Scientist: How does a small helical protein hold a surface where greasy side chains lie among charged ones, covering the former without stranding the latter away from water? The target is the Gmad2 immunoglobulin-like domain-containing protein from Profundicola chukchiensis, and the binder is a 78-residue minibinder.

Target sequence: MKNFIIALTLMFMACGTPPKDTKLKNVSDFIVVHTPQPFEKVTGTIVIKGEARGNYFFEADFPVEVVLENGEVINHYAMADDEWMTEEFVPFTSTIDISGLEPQDVIIKLHRNNPSDNRENDMVMELPVTID

Starting binder: MSKTEFLKKLFKYIEEVGVEAYEEIKKEDPDYTVSDAAELVFEVFLEENGLEVDKNAYENALAYALMILRYLVEAKNQ

Predicted starting complex, target first:
């Protein structure tokens, strides 16, 4: 492992500067999820807590989807916990009842609330969790 | 490979190599960012697994990778 990382590092430095964040405008600059962690085991209820920039919300919320293994999608929302009309990060919470679901891995999709038809403004953070 | 399996393998890969890759490169390039490292590690992950992803899948998985790596770097610094 260490030798592989060292070899990878040397290869990129020998070919020039390693790639920098020139593609930016990445959704990870707009939303941070504090809990749950990827593949965390959850039962009964998923409580999602994090922070998102004010423009991730529209009318103080943004859509949350839970994508099941069978392709079924459960629709929910995350709510801003503070004033959302700001460029700064705003704490949010989403609480999702999963007590009726079979044990499985699911993908939580936290969508930027984009009321326009302009799909260039779409963003999604994907967060897998394990329903136990 | 399912999307869940993809995300799980990528998560484990970033846990194993992500922080060290960032720290080793930053020793030689002080301007190197966590975002740079996430992109590098993700590109290597794709190559090592023989995976190709379309533009949307790439951007979503990179966002996921960066979120994980930022968390791990912050946790180590605490």
């Amino acid at each position: 492992m260490k030798n592989f990382i060292i070899a990878l590092t040397l290869m990129f430095m020998a070919c020039g500067t390693p790639p920098k964040d020139t593609k930016l405008k990445n959704v990870s600059d707009f939303i941070v999820v504090h809990t749950p962690q990827p593949f965390e085991k959850v039962t009964g209820t998923i409580v999602i807590k994090g922070e998102a920039r004010g423009n991730y919300f529209f009318e103080a919320d943004f859509p949350v989807e839970v994508v099941l293994e069978n392709g079924e999608v459960i629709n929910h929302y995350a709510m801003a916990d503070d004033e959302w009309m700001t460029e700064e990060f705003v704490p949010f919470t989403s609480t999702i009842d999963i007590s009726g679901l079979e044990p499985q891995d699911v993908i939580i999709k936290l969508h930027r609330n984009n009321p326009s038809d302009n799909r260039e403004n779409d963003m999604v953070m994907e967060l897998p969790v394990t329903i136990d | 490979m399912s999307k869940t399996e993809f995300l799980k393998k990528l998560f484990k890969y970033i846990e194993e190599v992500g922080v060290e890759a960032y720290e080793e490169i930053k020793k030689e390039d002080p301007d190197y960012t966590v975002s740079d490292a996430a992109e590098l590690v993700f590109e290597v992950f794709l190559e090592e697994n023989g995976l190709e992803v379309d533009k949307n899948a790439y951007e979503n998985a990179l966002a996921y990778a960066l979120m994980i790596l930022r968390y791990l770097v912050e946790a180590k610094n605490q």

Colleague: Every structure and outcome here comes from computer prediction, with nothing measured in an assay. At the start, the binder's first and third helices meet the target's Pro38, Phe39, Ile107 and Pro128, with salt bridges nearby. Its first and second helices also touch the target's N-terminal stretch. Each trial is compared with the parent sequence, meaning the best design so far.

Scientist: If Lys8 to Arg goes into the binder's first helix, is the complex more or less stable?

Colleague: More stable, as predicted, so Arg8 is carried forward. Both residues lie against target Phe39 and form a salt bridge with target Asp105. Arginine's flat, charged end may suit an aromatic neighbor, but the binder also shifts and loses contacts with target Ile5 and Leu8, so the contacts alone don't explain the gain.

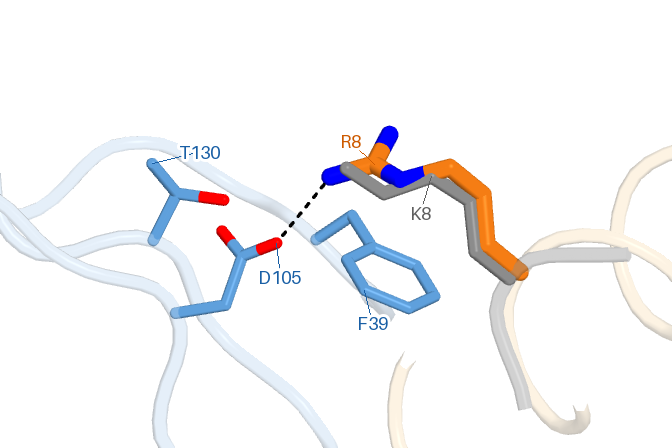
Lys8 to Arg, with the old side chain gray, the new one orange, and target Phe39, Asp105 and Thr130 blue. In every panel, a dashed line is a polar contact in that particular model; a bond that most other predictions lack is treated as absent in the text.

Scientist: Does Ala63 to His, in the third helix, make a stronger or weaker binder?

Colleague: A much weaker one in the prediction, and the parent sequence stays. Ala63 touches target Val27 and hydrogen-bonds to the backbone of target Ser28. With histidine, no reliable binding arrangement emerges. A rigid, polar ring may be hard to accommodate in this close, greasy spot.

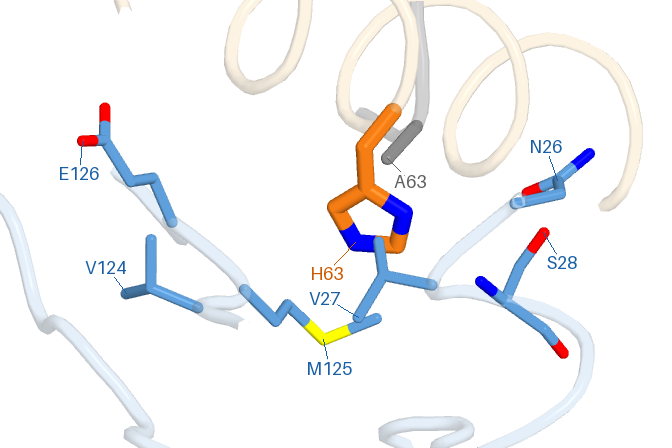
Ala63 to His, with target residues including Val27, Ser28 and Met125.

Scientist: True or false: Glu39 to Asp in the second helix, together with Asn60 to Phe in the third, boosts affinity.

Colleague: False; predicted affinity falls sharply, and neither edit is kept. Binder Glu39 only grazes target Lys20 and Leu24, while Asn60 brushes target Val124 and Glu126. The variant has no dependable placement on the target. Such light contacts explain little, and either edit could be responsible.

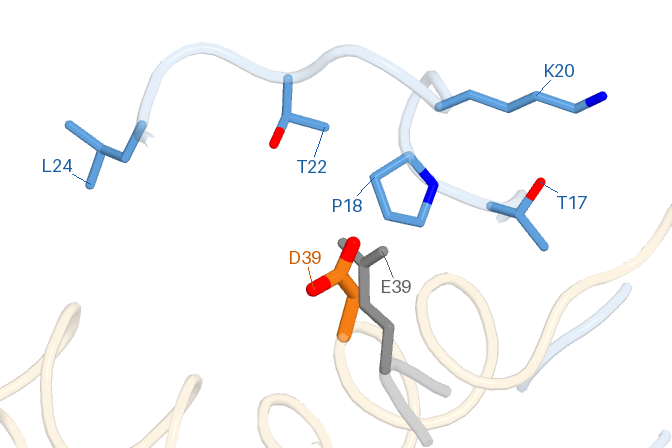
Glu39 to Asp, with target residues including Lys20 and Leu24.

Scientist: What happens to the stability of the complex with Thr4 to Leu in the first helix and Ala57 to Ser in the third?

Colleague: It is predicted to rise, and both edits enter the parent sequence. Thr4 touches target Phe39 and Asp105, whereas Leu4 touches Asp105 and Ile107. Position 57 has no lasting target contact either way. Binder Met67 gains target Leu127, and binder Arg70 loses its salt bridge to target Asp29. Leucine against isoleucine is a plausible hydrophobic gain, but neither edit is tested alone.

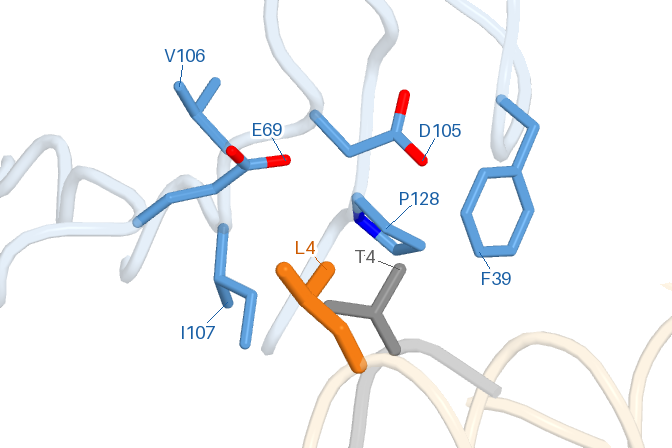
Thr4 to Leu, with target residues including Phe39, Asp105 and Ile107.

Scientist: Is the binder stronger or weaker with Ile68 to Val, in the third helix?

Colleague: Stronger, by the prediction, so Val68 is kept. Both side chains rest on target Pro38. The binder shifts, and its Tyr64 loses contact with that proline. Valine is one carbon smaller, which may let the helix settle more comfortably against the proline ring.

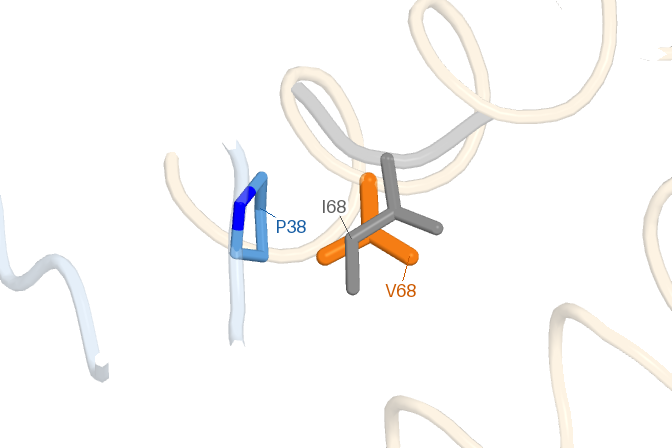
Ile68 to Val, with target Pro38.

Scientist: True or false: Val68 to Phe, at that same position, raises affinity.

Colleague: False; computed affinity drops steeply, and Val68 stays. Valine's contact with target Pro38 gives way to a complex that cannot be modelled with confidence. With valine ahead of isoleucine and phenylalanine far behind, the likely reason is limited room.

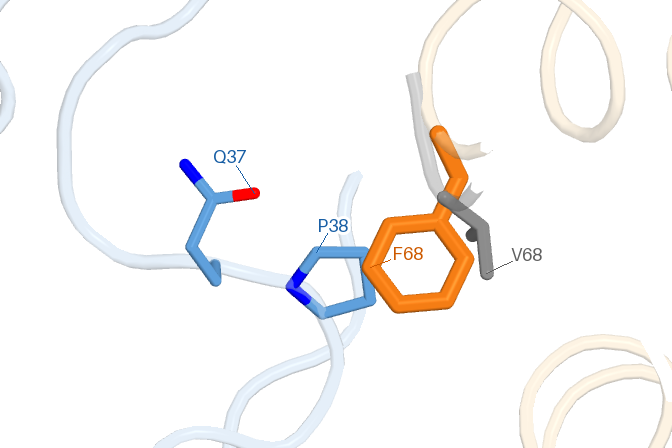
Val68 to Phe, with target Gln37 and Pro38.

Scientist: Would Ala63 to Leu make the complex more or less stable?

Colleague: About equally stable in the model, so Ala63 remains. Leucine trades alanine's contact with target Val27 for target Ile31, Met123 and Met125. As the binder shifts, its Asp36 reaches target Lys20 and its Asn60 hydrogen-bonds to the backbone of target Val124, but its Glu39 nears the like charge of target Asp21. Since leucine is tolerated, histidine's trouble is probably polarity or shape more than bulk alone.

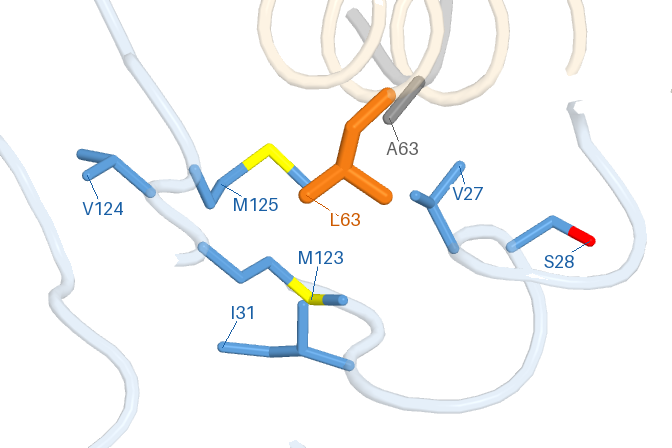
Ala63 to Leu, with target residues including Val27, Ile31, Met123 and Met125.

Scientist: Which describes Arg8 to Ile, a stronger binder or a weaker one?

Colleague: Neither; it is predicted to bind equivalently, and Arg8 stays. Isoleucine keeps the contact with target Phe39 but gives up the salt bridge to target Asp105. The binder moves, and its Leu4, which touches Phe39 in the current parent sequence, loses that contact. The salt bridge appears dispensable, perhaps because a greasy side chain against Phe39 compensates.

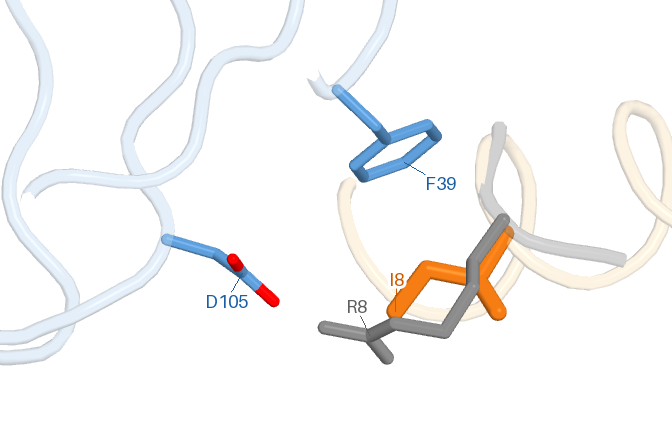
Arg8 to Ile, with target Phe39 and Asp105.

Scientist: True or false: Glu48 to Asp, in the second helix, improves affinity.

Colleague: False; predicted affinity stays level, and the edit is left out. Glu48 has no consistent partner on the target, while the shorter aspartate touches target Phe4. A carboxylate offers little to a phenyl ring, which may be why the contact brings no benefit.

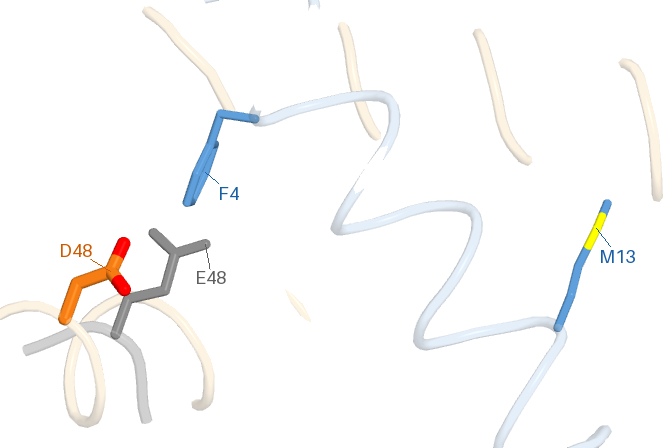
Glu48 to Asp, with target Phe4 and Met13.

Scientist: With Glu20 to Leu in the first helix, is the complex more or less stable?

Colleague: About as stable, according to the prediction, so Glu20 stays. The glutamate skims target Asn3. Leucine lies against target Phe4 and Ala7, and binder Ile25 picks up target Met11 and Ala14. The chemistry looks well matched, yet extra hydrophobic contact with this N-terminal stretch seems to add little.

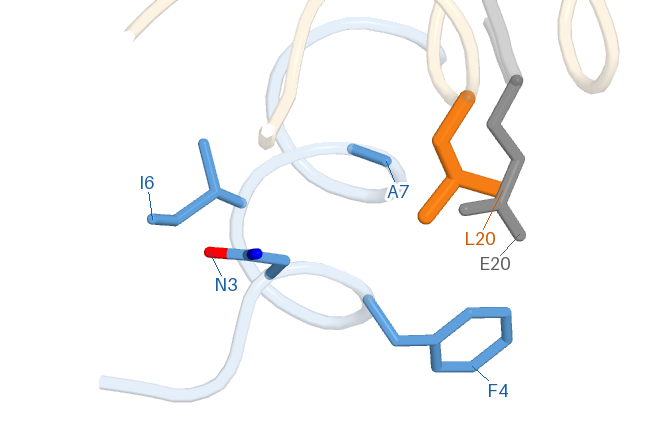
Glu20 to Leu, with target Asn3, Phe4, Ile6 and Ala7.

Scientist: Stronger or weaker with Leu40 to Met, in the second helix?

Colleague: Neither; modelled binding is equivalent, and Leu40 remains. Leucine touches target Ala14, while the more flexible methionine finds no steady partner. That small contact apparently contributes little.

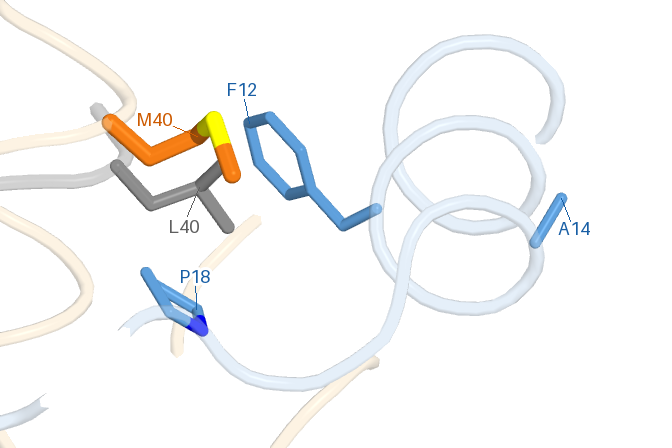
Leu40 to Met, with target Phe12, Ala14 and Pro18.

Scientist: True or false: Tyr64 to Val plus Tyr71 to Asn, both in the third helix, boosts affinity.

Colleague: False; predicted affinity goes far down, and both tyrosines stay. Tyr64 lies on target Pro128, and Tyr71 on target Gln37 and Pro38. Val64 touches Pro38 instead, and Asn71 only brushes Gln37. The shifted binder gains contacts from Leu7 to target Phe39 and from Asn60 to target Glu126, but its Leu4, Leu7 and Ala63 lose target Phe39, Ile107 and Val27, respectively. Aromatic faces suit proline rings, so losing them plausibly hurts, though the blame cannot be divided between the edits.

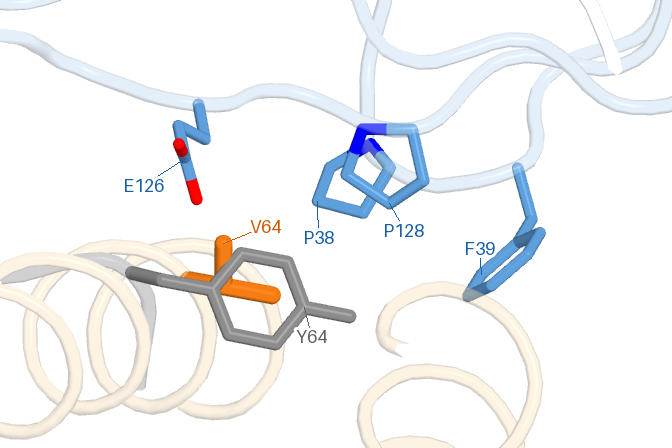
Tyr64 to Val, with target Pro38, Phe39, Glu126 and Pro128.

Scientist: How does Leu62 to Asp, also in the third helix, affect the stability of the complex?

Colleague: It is computed to be far less stable, so Leu62 stays. Leucine makes no regular target contact, and aspartate just grazes target Lys23, so the interface doesn't explain the loss. Leu62 may support the binder's own fold, where a charged residue that forms helices poorly would be disruptive.

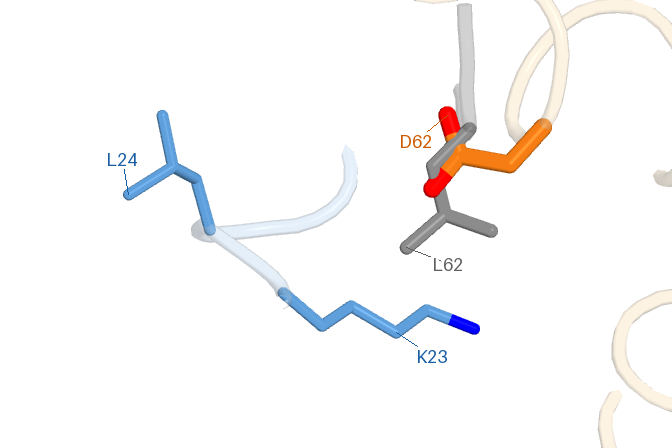
Leu62 to Asp, with target Lys23 and Leu24.

Scientist: Does Ile25 to Leu, in the first helix, give a stronger binder or a weaker one?

Colleague: Neither; predicted binding is about the same, and Ile25 remains. Isoleucine lightly touches target Met11. After a shift, leucine meets target Phe4, and binder Val44 gains target Ala7. One greasy contact seems to serve as well as another here.

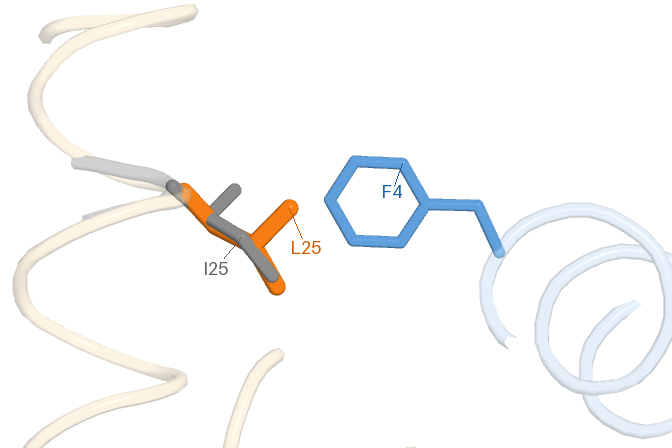
Ile25 to Leu, with target Phe4 and the old binder laid onto the new pose.

Scientist: True or false: Leu4 to Arg in the first helix, with Glu59 to Leu in the third, raises affinity.

Colleague: False; expected affinity falls a long way, and neither is adopted. Leu4 nestles among target Phe39, Asp105 and Ile107, whereas Arg4 touches target Glu69 instead. Glu59 lies against target Lys25 and hydrogen-bonds to its backbone; Leu59 touches target Leu24, and that bond is gone. The binder also shifts. Losing either the hydrophobic fit or the hydrogen bond could account for the drop.

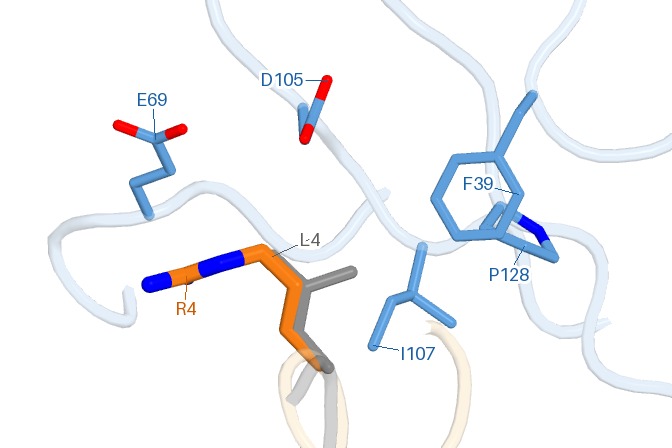
Leu4 to Arg, with target residues including Phe39, Glu69, Asp105 and Ile107.

Scientist: If Glu24 to Asp goes into the first helix, is the complex more or less stable?

Colleague: About equally stable, as modelled, so Glu24 stays. It has no persistent target contact, and aspartate merely skims target Ala7. With the charge preserved and almost no contact involved, little change makes sense.

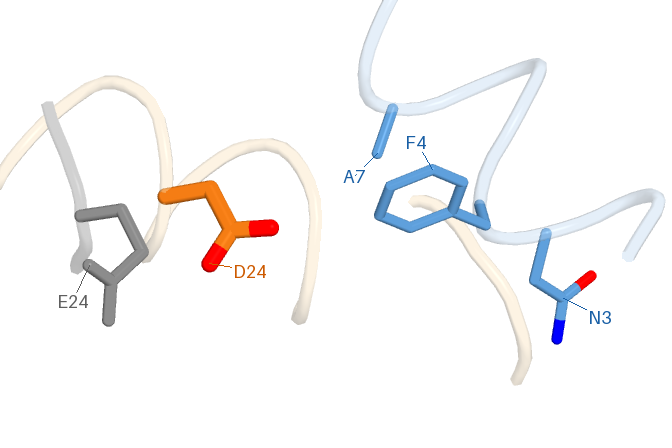
Glu24 to Asp, with target Asn3, Phe4 and Ala7.

Scientist: Is the binder stronger or weaker with Glu47 to Met, in the second helix?

Colleague: Neither; it is predicted to bind equivalently, and Glu47 remains. Glutamate brushes target Met13, while methionine makes no lasting contact. A greasier side chain presumably gains nothing without a surface to cover.

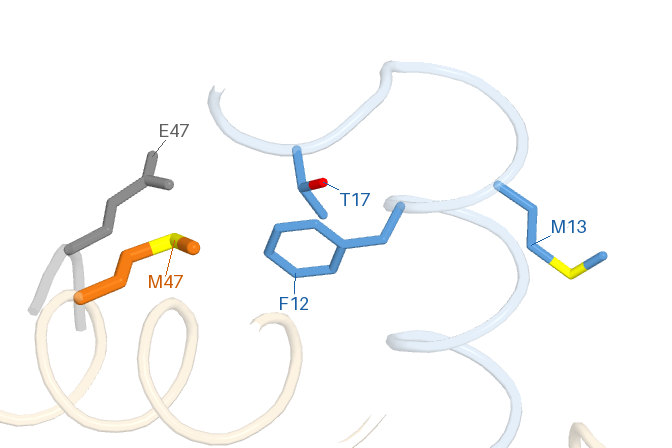
Glu47 to Met, with target Phe12, Met13 and Thr17.

Scientist: Which design comes out best overall?

Colleague: The one carrying Thr4 to Leu, Lys8 to Arg, Ala57 to Ser and Ile68 to Val. It is predicted to bind far better than the start, with a confidently modelled interface.

Final binder: MSKLEFLRKLFKYIEEVGVEAYEEIKKEDPDYTVSDAAELVFEVFLEENGLEVDKNSYENALAYALMVLRYLVEAKNQ

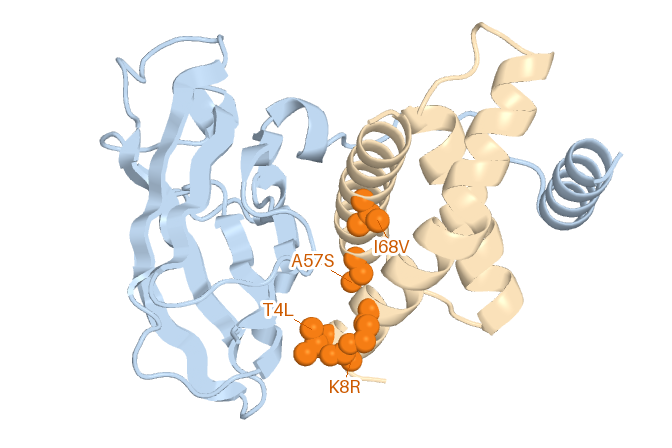
The whole final complex, with the target pale blue, the binder pale orange, and side chains that differ from the start as orange spheres.

Scientist: So what does this target want from a binder?

Colleague: The predictions favor close hydrophobic contact around target Pro38, Phe39, Ile107 and Pro128. From the binder's first helix, Leu4, Leu7 and Phe11 cover this patch, with arginine or isoleucine at position 8 against Phe39, and Lys3 pairs with target Glu126. From the third helix, the favored arrangement has compact Val68 on Pro38, Tyr64 and Tyr71 against the prolines, Met67 reaching target Met125 and Leu127, and alanine or leucine at 63. It also keeps Glu59 bonded to the target's backbone, although the evidence for that residue, Leu4 and the tyrosines comes from paired edits.

The predictions disfavor a bulky ring at binder position 68, histidine at 63 and aspartate at 62. They also disfavor shrinking both tyrosines, combining Arg4 with Leu59, and combining Asp39 with Phe60. Edits facing the target's N-terminal stretch leave predicted binding about level, even when they add greasy contacts.